# Shaping a minibinder against a DUF11 protein

The target was a DUF11 domain-containing protein from *Moraxella lincolnii*. Its binding site comprised the edge of a β-sheet, the hydrophobic side chains beside it and the surrounding loops.

Target sequence: MPLNAQTQLVRGNVIEYHVYLTNTNNDRIRTMKANITISNGVQLLGAVSPEATMGSVDGQNFYPMPLRTQVGGQIQPILLGQYKALQWQIEDVGLNQTANVSYRVVVE

Starting binder, 70 residues: QQVHIKHSFALSFGNGKPRYFDIDPNQDWTDEKIEEAVDKVLKEAKKHYPKKDYKRLKKILKDILKEIIS

Predicted structure:
């Protein structure tokens, strides 16, 4: 099912966001964290790369991805538009190597 | 732990040609510099969004940049 294709305005109002994190230490970094907040006025659209480790619907409480909820006794994934934050744990970033996380949002 | 962080935004209207602008959060950002940076990006990318969206996109990009540098 296409993501909110009801109005077709979604295609004209997409922001793709990238964060580049370069290890400038004298040694490898075993675990590097990247935290991203989904700003007001946009909604997570997808293209999350790499897969995020943790997510949040309130920006405060984080749970392992994919976030799920129970509706009528059935567990189902939370809608992408409900996310308010994403977190990545990136392992084994070598000397002078750069990690990249990215995602797309739609402007409301 | 020493990590250099660079942020890039890409504004895309589904044509697959994103326009990137780089944000170094360690620069000395004033409100005026924020405004200028966002205006420059939106002007360079004007072919990639409807003109009616300019004010809304500007507000959103300014809010994102302020959050990054805070």
């Amino acid at each position: 099912m296409p993501l909110n294709a009801q109005t077709q305005l979604v295609r004209g109002n997409v922001i793709e966001y990238h964060v580049y994190l370069t290890n400038t230490n004298n040694d490898r970094i075993r675990t590097m964290k990247a935290n991203i907040t989904i700003s007001n006025g946009v909604q997570l659209l997808g293209a999350v790369s790499p897969e995020a480790t943790m997510g949040s619907v309130d920006g405060q409480n984080f749970y392992p991805m994919p976030l799920r909820t129970q509706v009528g006794g059935q567990i189902q994934p939370i809608l992408l538009g409900q996310y308010k934050a994403l977190q990545w744990q990136i392992e084994d970033v070598g000397l002078n190597q750069t990690a990249n996380v990215s995602y797309r949002v739609v402007v409301e | 732990q020493q990590v250099h962080i660079k942020h890039s935004f890409a504004l895309s209207f589904g044509n697959g040609k994103p326009r990137y602008f780089d944000i170094d959060p360690n620069q000395d950002w004033t409100d005026e510099k924020i405004e200028e940076a966002v205006d420059k990006v939106l002007k360079e990318a004007k072919k990639h969004y409807p003109k009616k969206d300019y004010k809304r996109l500007k507000k959103i990009l300014k809010d994102i940049l302020k959050e990054i540098i805070s």

The binder's first strand paired with the target backbone from Val14 to Thr24, while its second helix lay against target Tyr17 and Val107. All structures and outcomes here were computed, with no affinity measurements behind them. Each trial applied script-chosen swaps to the incumbent, the best design so far.

## The paired strand and the helix beside it

In trial 1, variant A10Y/Y20R was predicted to be roughly affinity-preserving, and the incumbent stayed. Binder Tyr10 kept alanine's backbone hydrogen bond to target Glu16 and added packing against His18. On the binder's second strand, position 20 went from grazing those residues to grazing the target's own Tyr20. The added contact brought no net benefit.

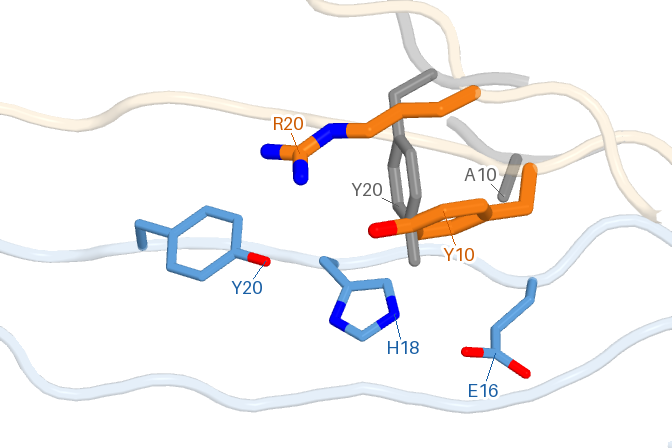
A10Y/Y20R is shown with old side chains in gray, new ones in orange, and target Glu16, His18 and Tyr20 in blue. Each close-up shows one of several predicted models, with close polar atoms joined by dashes; the text counts only contacts that most of the models share.

In trial 2, K6Y/L61F was a predicted loss for binding and was discarded. Strand residue Lys6 had paired with and rested against target Tyr20, while helix residue Leu61 had skimmed target Ile15. The variant could not be placed reliably on the target, so the effect of either new ring remained unknown.

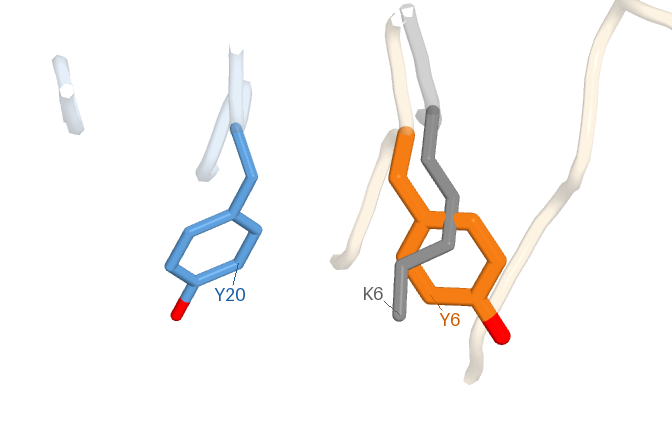
K6Y is shown beside target Tyr20.

For the F13L/R56Y variant of trial 3, the computed strength of binding grew. On the helix, Arg56 had hydrogen-bonded to the backbone of target Glu108, whereas Tyr56 lay against Val107, plausibly a good hydrophobic partner for a ring. In the binder's loop, Leu13 touched target Gly12 less than phenylalanine had. Both swaps were kept, their separate effects unresolved.

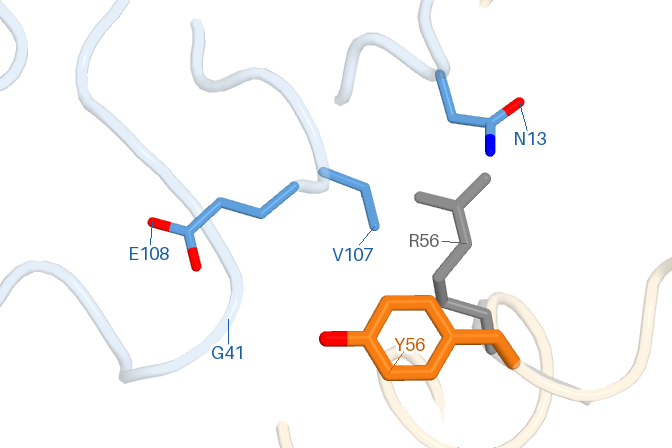
R56Y is shown with target Asn13, Gly41, Val107 and Glu108.

## The ends and flanks of the strand

In trial 4, Q2N/S12N was predicted to come out ahead of the incumbent, and replaced it. At opposite ends of the binder strand, both positions kept their backbone hydrogen bonds. Asn2 added packing against target Thr24, and Asn12 against target Val14, suggesting that compact amides fitted these margins.

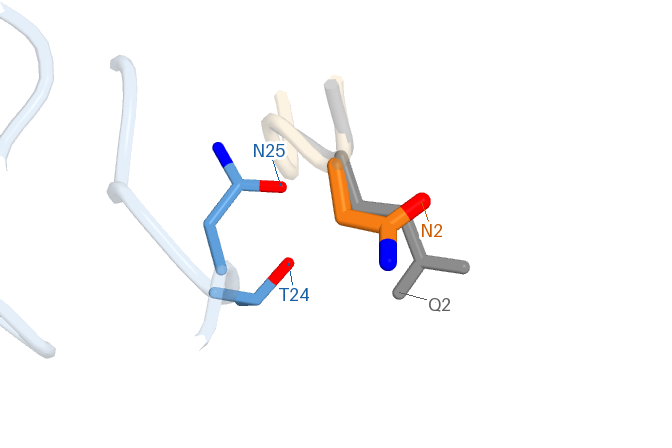
Q2N is shown with target Thr24 and Asn25.

For A10V/E67K in trial 5, modelled binding was far lower, and the pair was dropped. Val10 preserved the backbone bond to target Glu16, but binder Tyr20 lost its contacts with target Glu16 and His18. On the helix, Glu67 had hydrogen-bonded to target Ser39, which Lys67 only brushed. Replacing an acceptor with a positively charged donor may have contributed.

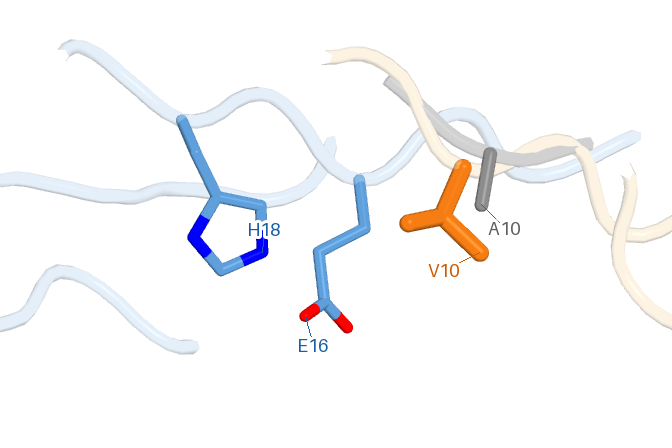
A10V is shown with target Glu16 and His18.

Following N2D/I5M in trial 6, the binder was expected to bind far more weakly, so the incumbent stood. Asp2 retained the backbone bonds but lost asparagine's packing against target Thr24. Met5 reached target Val19 as well as isoleucine's partner, Leu21, while binder Asn12 and Tyr20 each lost packing. The new charge or the longer side chain may have disturbed the strand's fit.

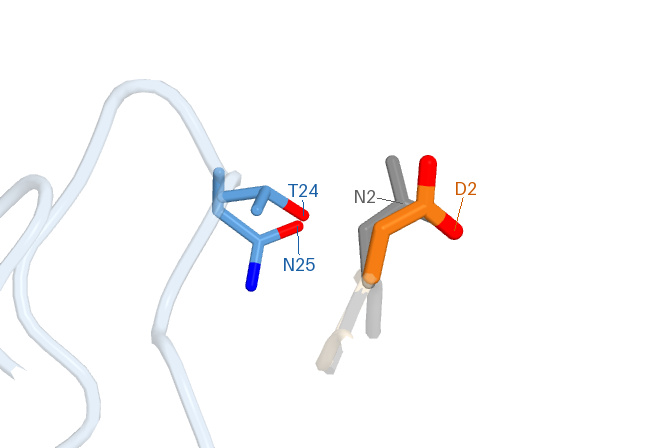
N2D is shown with target Thr24 and Asn25.

In trial 7, variant Q1M/N2I was predicted to be strongly affinity-lowering and was set aside. Met1 settled against target Ile29, which glutamine had only grazed. Ile2, however, lost the packing and backbone pairing with target Thr24, although other hydrogen bonds survived. A β-branched hydrophobic residue perhaps suited this polar loop poorly.

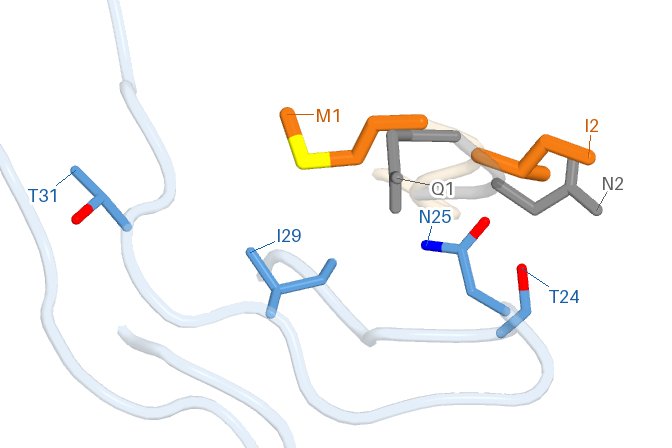
Q1M/N2I is shown with target Thr24, Asn25, Ile29 and Thr31.

In trial 8, I5A/Y20R was a large computed loss for binding and was rejected. Ala5 scarcely reached target Leu21, and Arg20 gave up the binder tyrosine's hydrogen bond to target Glu16 and its packing against Glu16 and His18. Y20R had been tolerated in trial 1, casting suspicion on the small alanine, although the tyrosine had fewer contacts to lose then.

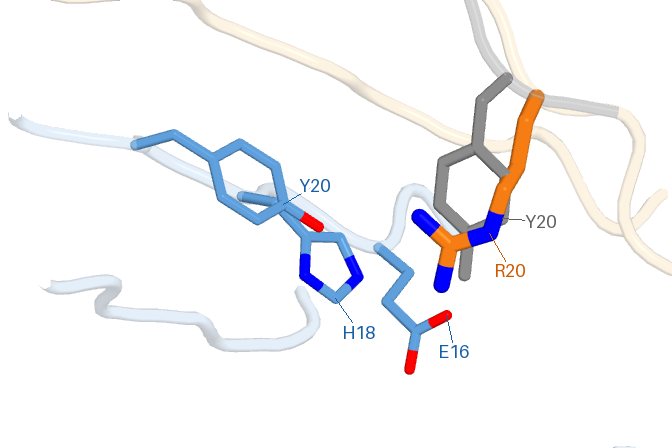
The binder's Y20R is shown with target Glu16, His18 and Tyr20.

## The target's loops and the binder's helix

For the A10L/D53E variant of trial 9, predicted binding strengthened, making it the incumbent. Leu10 added packing against target Glu16 to the existing backbone bond. Helix residue Asp53 had lacked a steady partner, but Glu53 lay against target Leu9 and hydrogen-bonded to the Val10 backbone, probably thanks to its extra methylene. Binder Tyr49 and Tyr56 also gained hydrogen bonds, while Asn12 let go of target Val14.

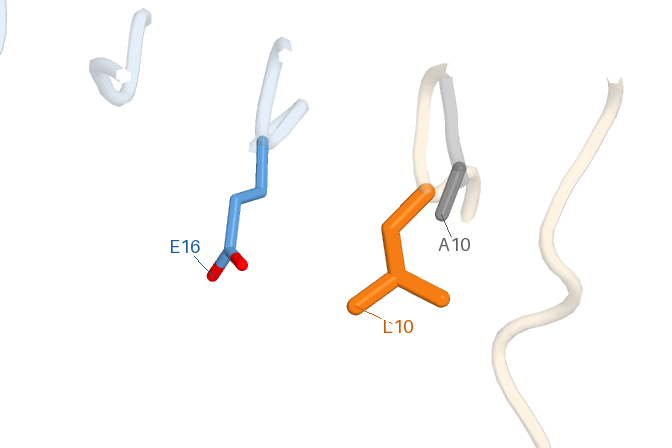
A10L is shown beside target Glu16.

In trial 10, P50T/I64S was expected to fall far behind the incumbent and was discarded. The binder's loop residue Pro50 had rested against target Gln6 and Gln8, and its helix residue Ile64 against target Tyr17. No dependable complex emerged, so a loosened loop and a lost hydrophobic contact were only possible explanations.

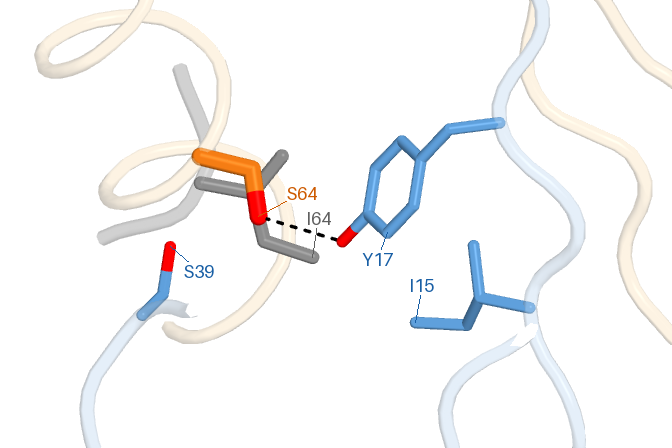
I64S is shown with target Ile15, Tyr17 and Ser39.

For P50L/E53D in trial 11, computed binding was much lower, and neither swap was kept. Leu50 met target Thr7 in place of Gln6 and Gln8. Asp53 touched target Val10 but lacked glutamate's hydrogen bond and Leu9 contact, and binder Tyr56 left target Val107. New backbone bonds elsewhere suggested a rearrangement that failed to compensate.

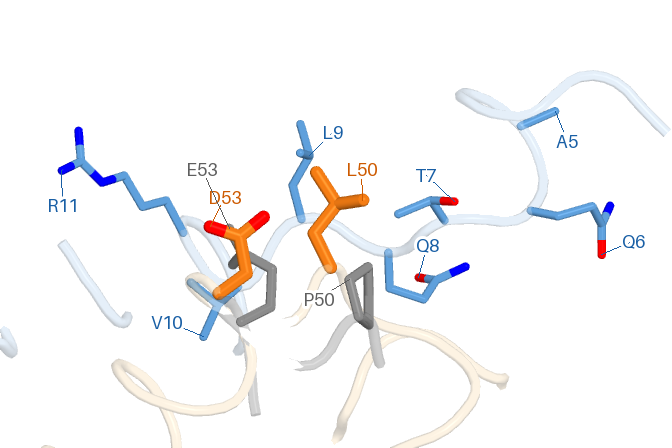
P50L/E53D is shown with the target stretch from Ala5 to Arg11.

Following P50F/I60L in trial 12, the binder was predicted to bind more weakly, leaving the incumbent in place. Phe50 traded proline's contacts for a backbone bond to target Gln6 and packing against Thr7. Leu60 kept the helix against target Gly41 and Val107 and added Val42. These contacts did not explain the decline, though losing proline's rigidity might have mattered.

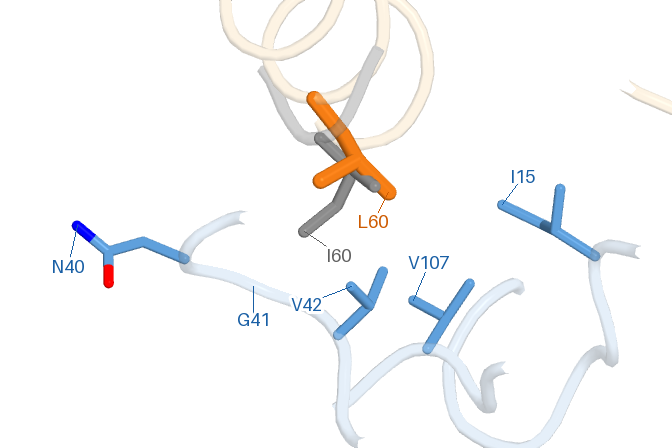
I60L is shown with target Ile15, Asn40, Gly41, Val42 and Val107.

## Strand side chains and the polar rim

In trial 13, variant F9L/E53D was modelled as affinity-lowering and was dropped. On the binder strand, Leu9 kept phenylalanine's contact with target Ile15 and added Tyr17. Asp53 lost its hold on target Leu9 and Val10, and binder Tyr49 lost contacts with target Gln8 and Asn13. The shorter acid again seemed unable to replace glutamate.

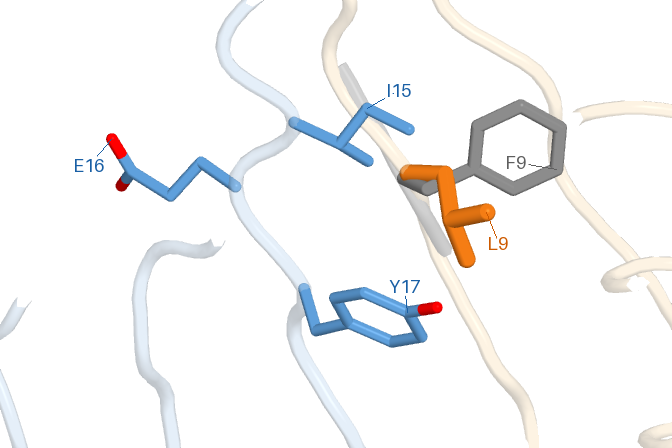
F9L is shown with target Ile15, Glu16 and Tyr17.

In trial 14, I5V/Y49F was a predicted loss for binding, and the incumbent remained. Val5 made only glancing contact with target Leu21, against which isoleucine had packed. In the binder loop, Phe49 still covered target Gln8, Leu9 and Val10 but had no hydroxyl to bond with Asn13. Either small deletion could have been responsible.

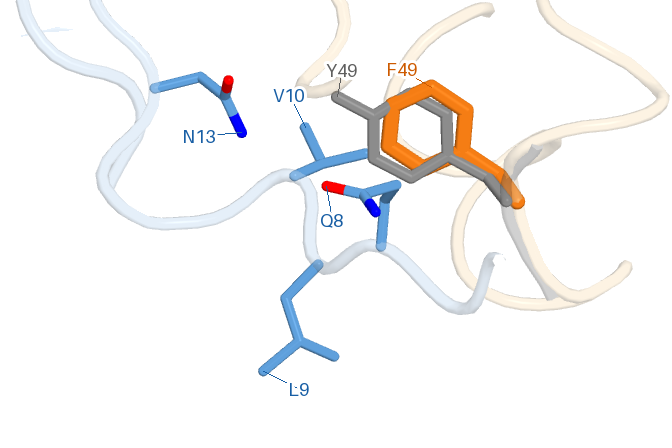
Y49F is shown with target Gln8, Leu9, Val10 and Asn13.

For the N2G/V3L variant of trial 15, the expected strength of binding shrank, and it was rejected. Gly2 preserved backbone pairing but lost packing against target Thr24 and Asn25, along with a hydrogen bond to the latter. Leu3 kept valine's partners, target Leu21 and Met32, and added a hydrogen bond to Thr24. The missing asparagine side chain seemed the likelier cause.

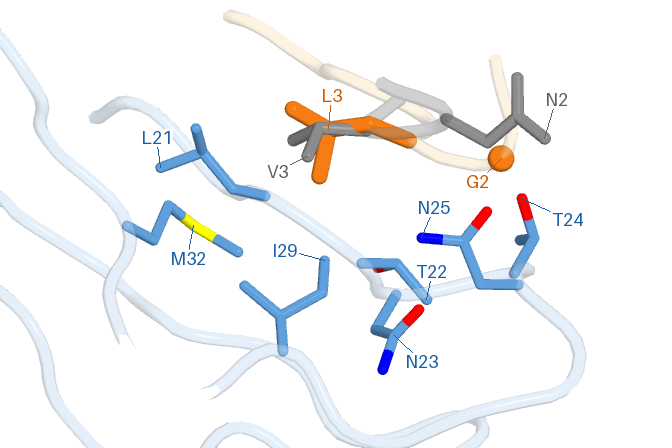
N2G/V3L is shown with target Leu21 through Asn25, Ile29 and Met32.

In trial 16, F9L/D63N was computed to come out ahead of the incumbent and was adopted. Binder Leu9 again reached target Tyr17 as well as Ile15. On the helix, Asp63 had merely skimmed target Ser39 and Asn40, whereas Asn63 hydrogen-bonded to the Asn40 backbone, perhaps because an amide can act as a donor. The contrast with trial 13 suggested that E53D had been the liability there.

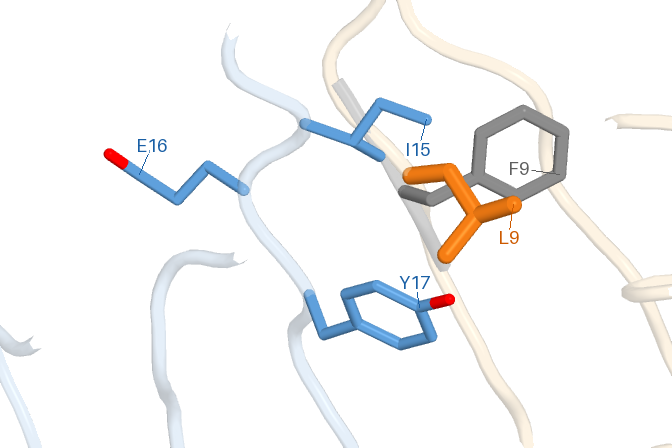
F9L is shown beside target Ile15, Glu16 and Tyr17.

For H4L/E53N in trial 17, predicted binding was far lower, and the swaps were discarded. Leu4 kept histidine's backbone pairing with target Thr22. Asn53 lost glutamate's contacts with target Leu9 and Val10, while binder Gly14 and Tyr49 parted from target Gln8. This fitted a need for reach at position 53, although H4L could have contributed.

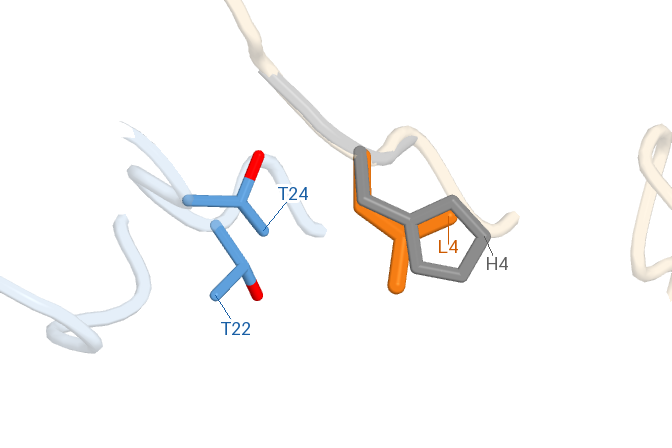
H4L is shown with target Thr22 and Thr24.

## The whole interface

The best design came from trial 16 and was predicted to bind far better than the start. It carried Q2N/F9L/A10L/S12N/F13L/D53E/R56Y/D63N.

Final sequence: QNVHIKHSLLLNLGNGKPRYFDIDPNQDWTDEKIEEAVDKVLKEAKKHYPKKEYKYLKKILKNILKEIIS

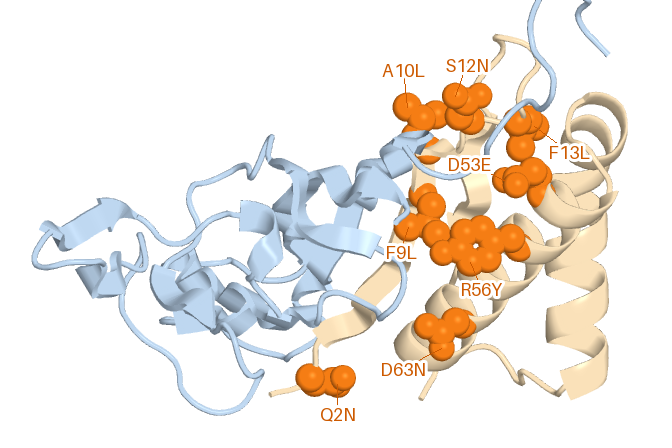
The final complex is shown with the target in pale blue, the binder in pale orange and the changed side chains as orange spheres.

The predictions favored a binder strand paired to the target's edge through positions 2, 4, 6, 8 and 10, with asparagine at 2 beside target Thr24 and Asn25. Aliphatic side chains supported the pairing: binder Val3 and Ile5 against target Leu21, and binder Leu9 and Leu11 against target Ile15.

Beyond the strand, they favored side chains that both packed and hydrogen-bonded: binder Tyr49, Glu53 and Tyr56 around target Val10, and Glu67 at target Ser39. An amide at binder position 63 met target Asn40, while Pro50 and the hydrophobic Ile60 and Ile64 completed the loop and helix contacts.

Because swaps came in pairs, individual preferences remained inferences. The predictions nevertheless argued against shortening binder Glu53, replacing Asn2, Ile5 or Pro50, removing the Tyr49 hydroxyl, making position 64 polar or reversing the charge at 67.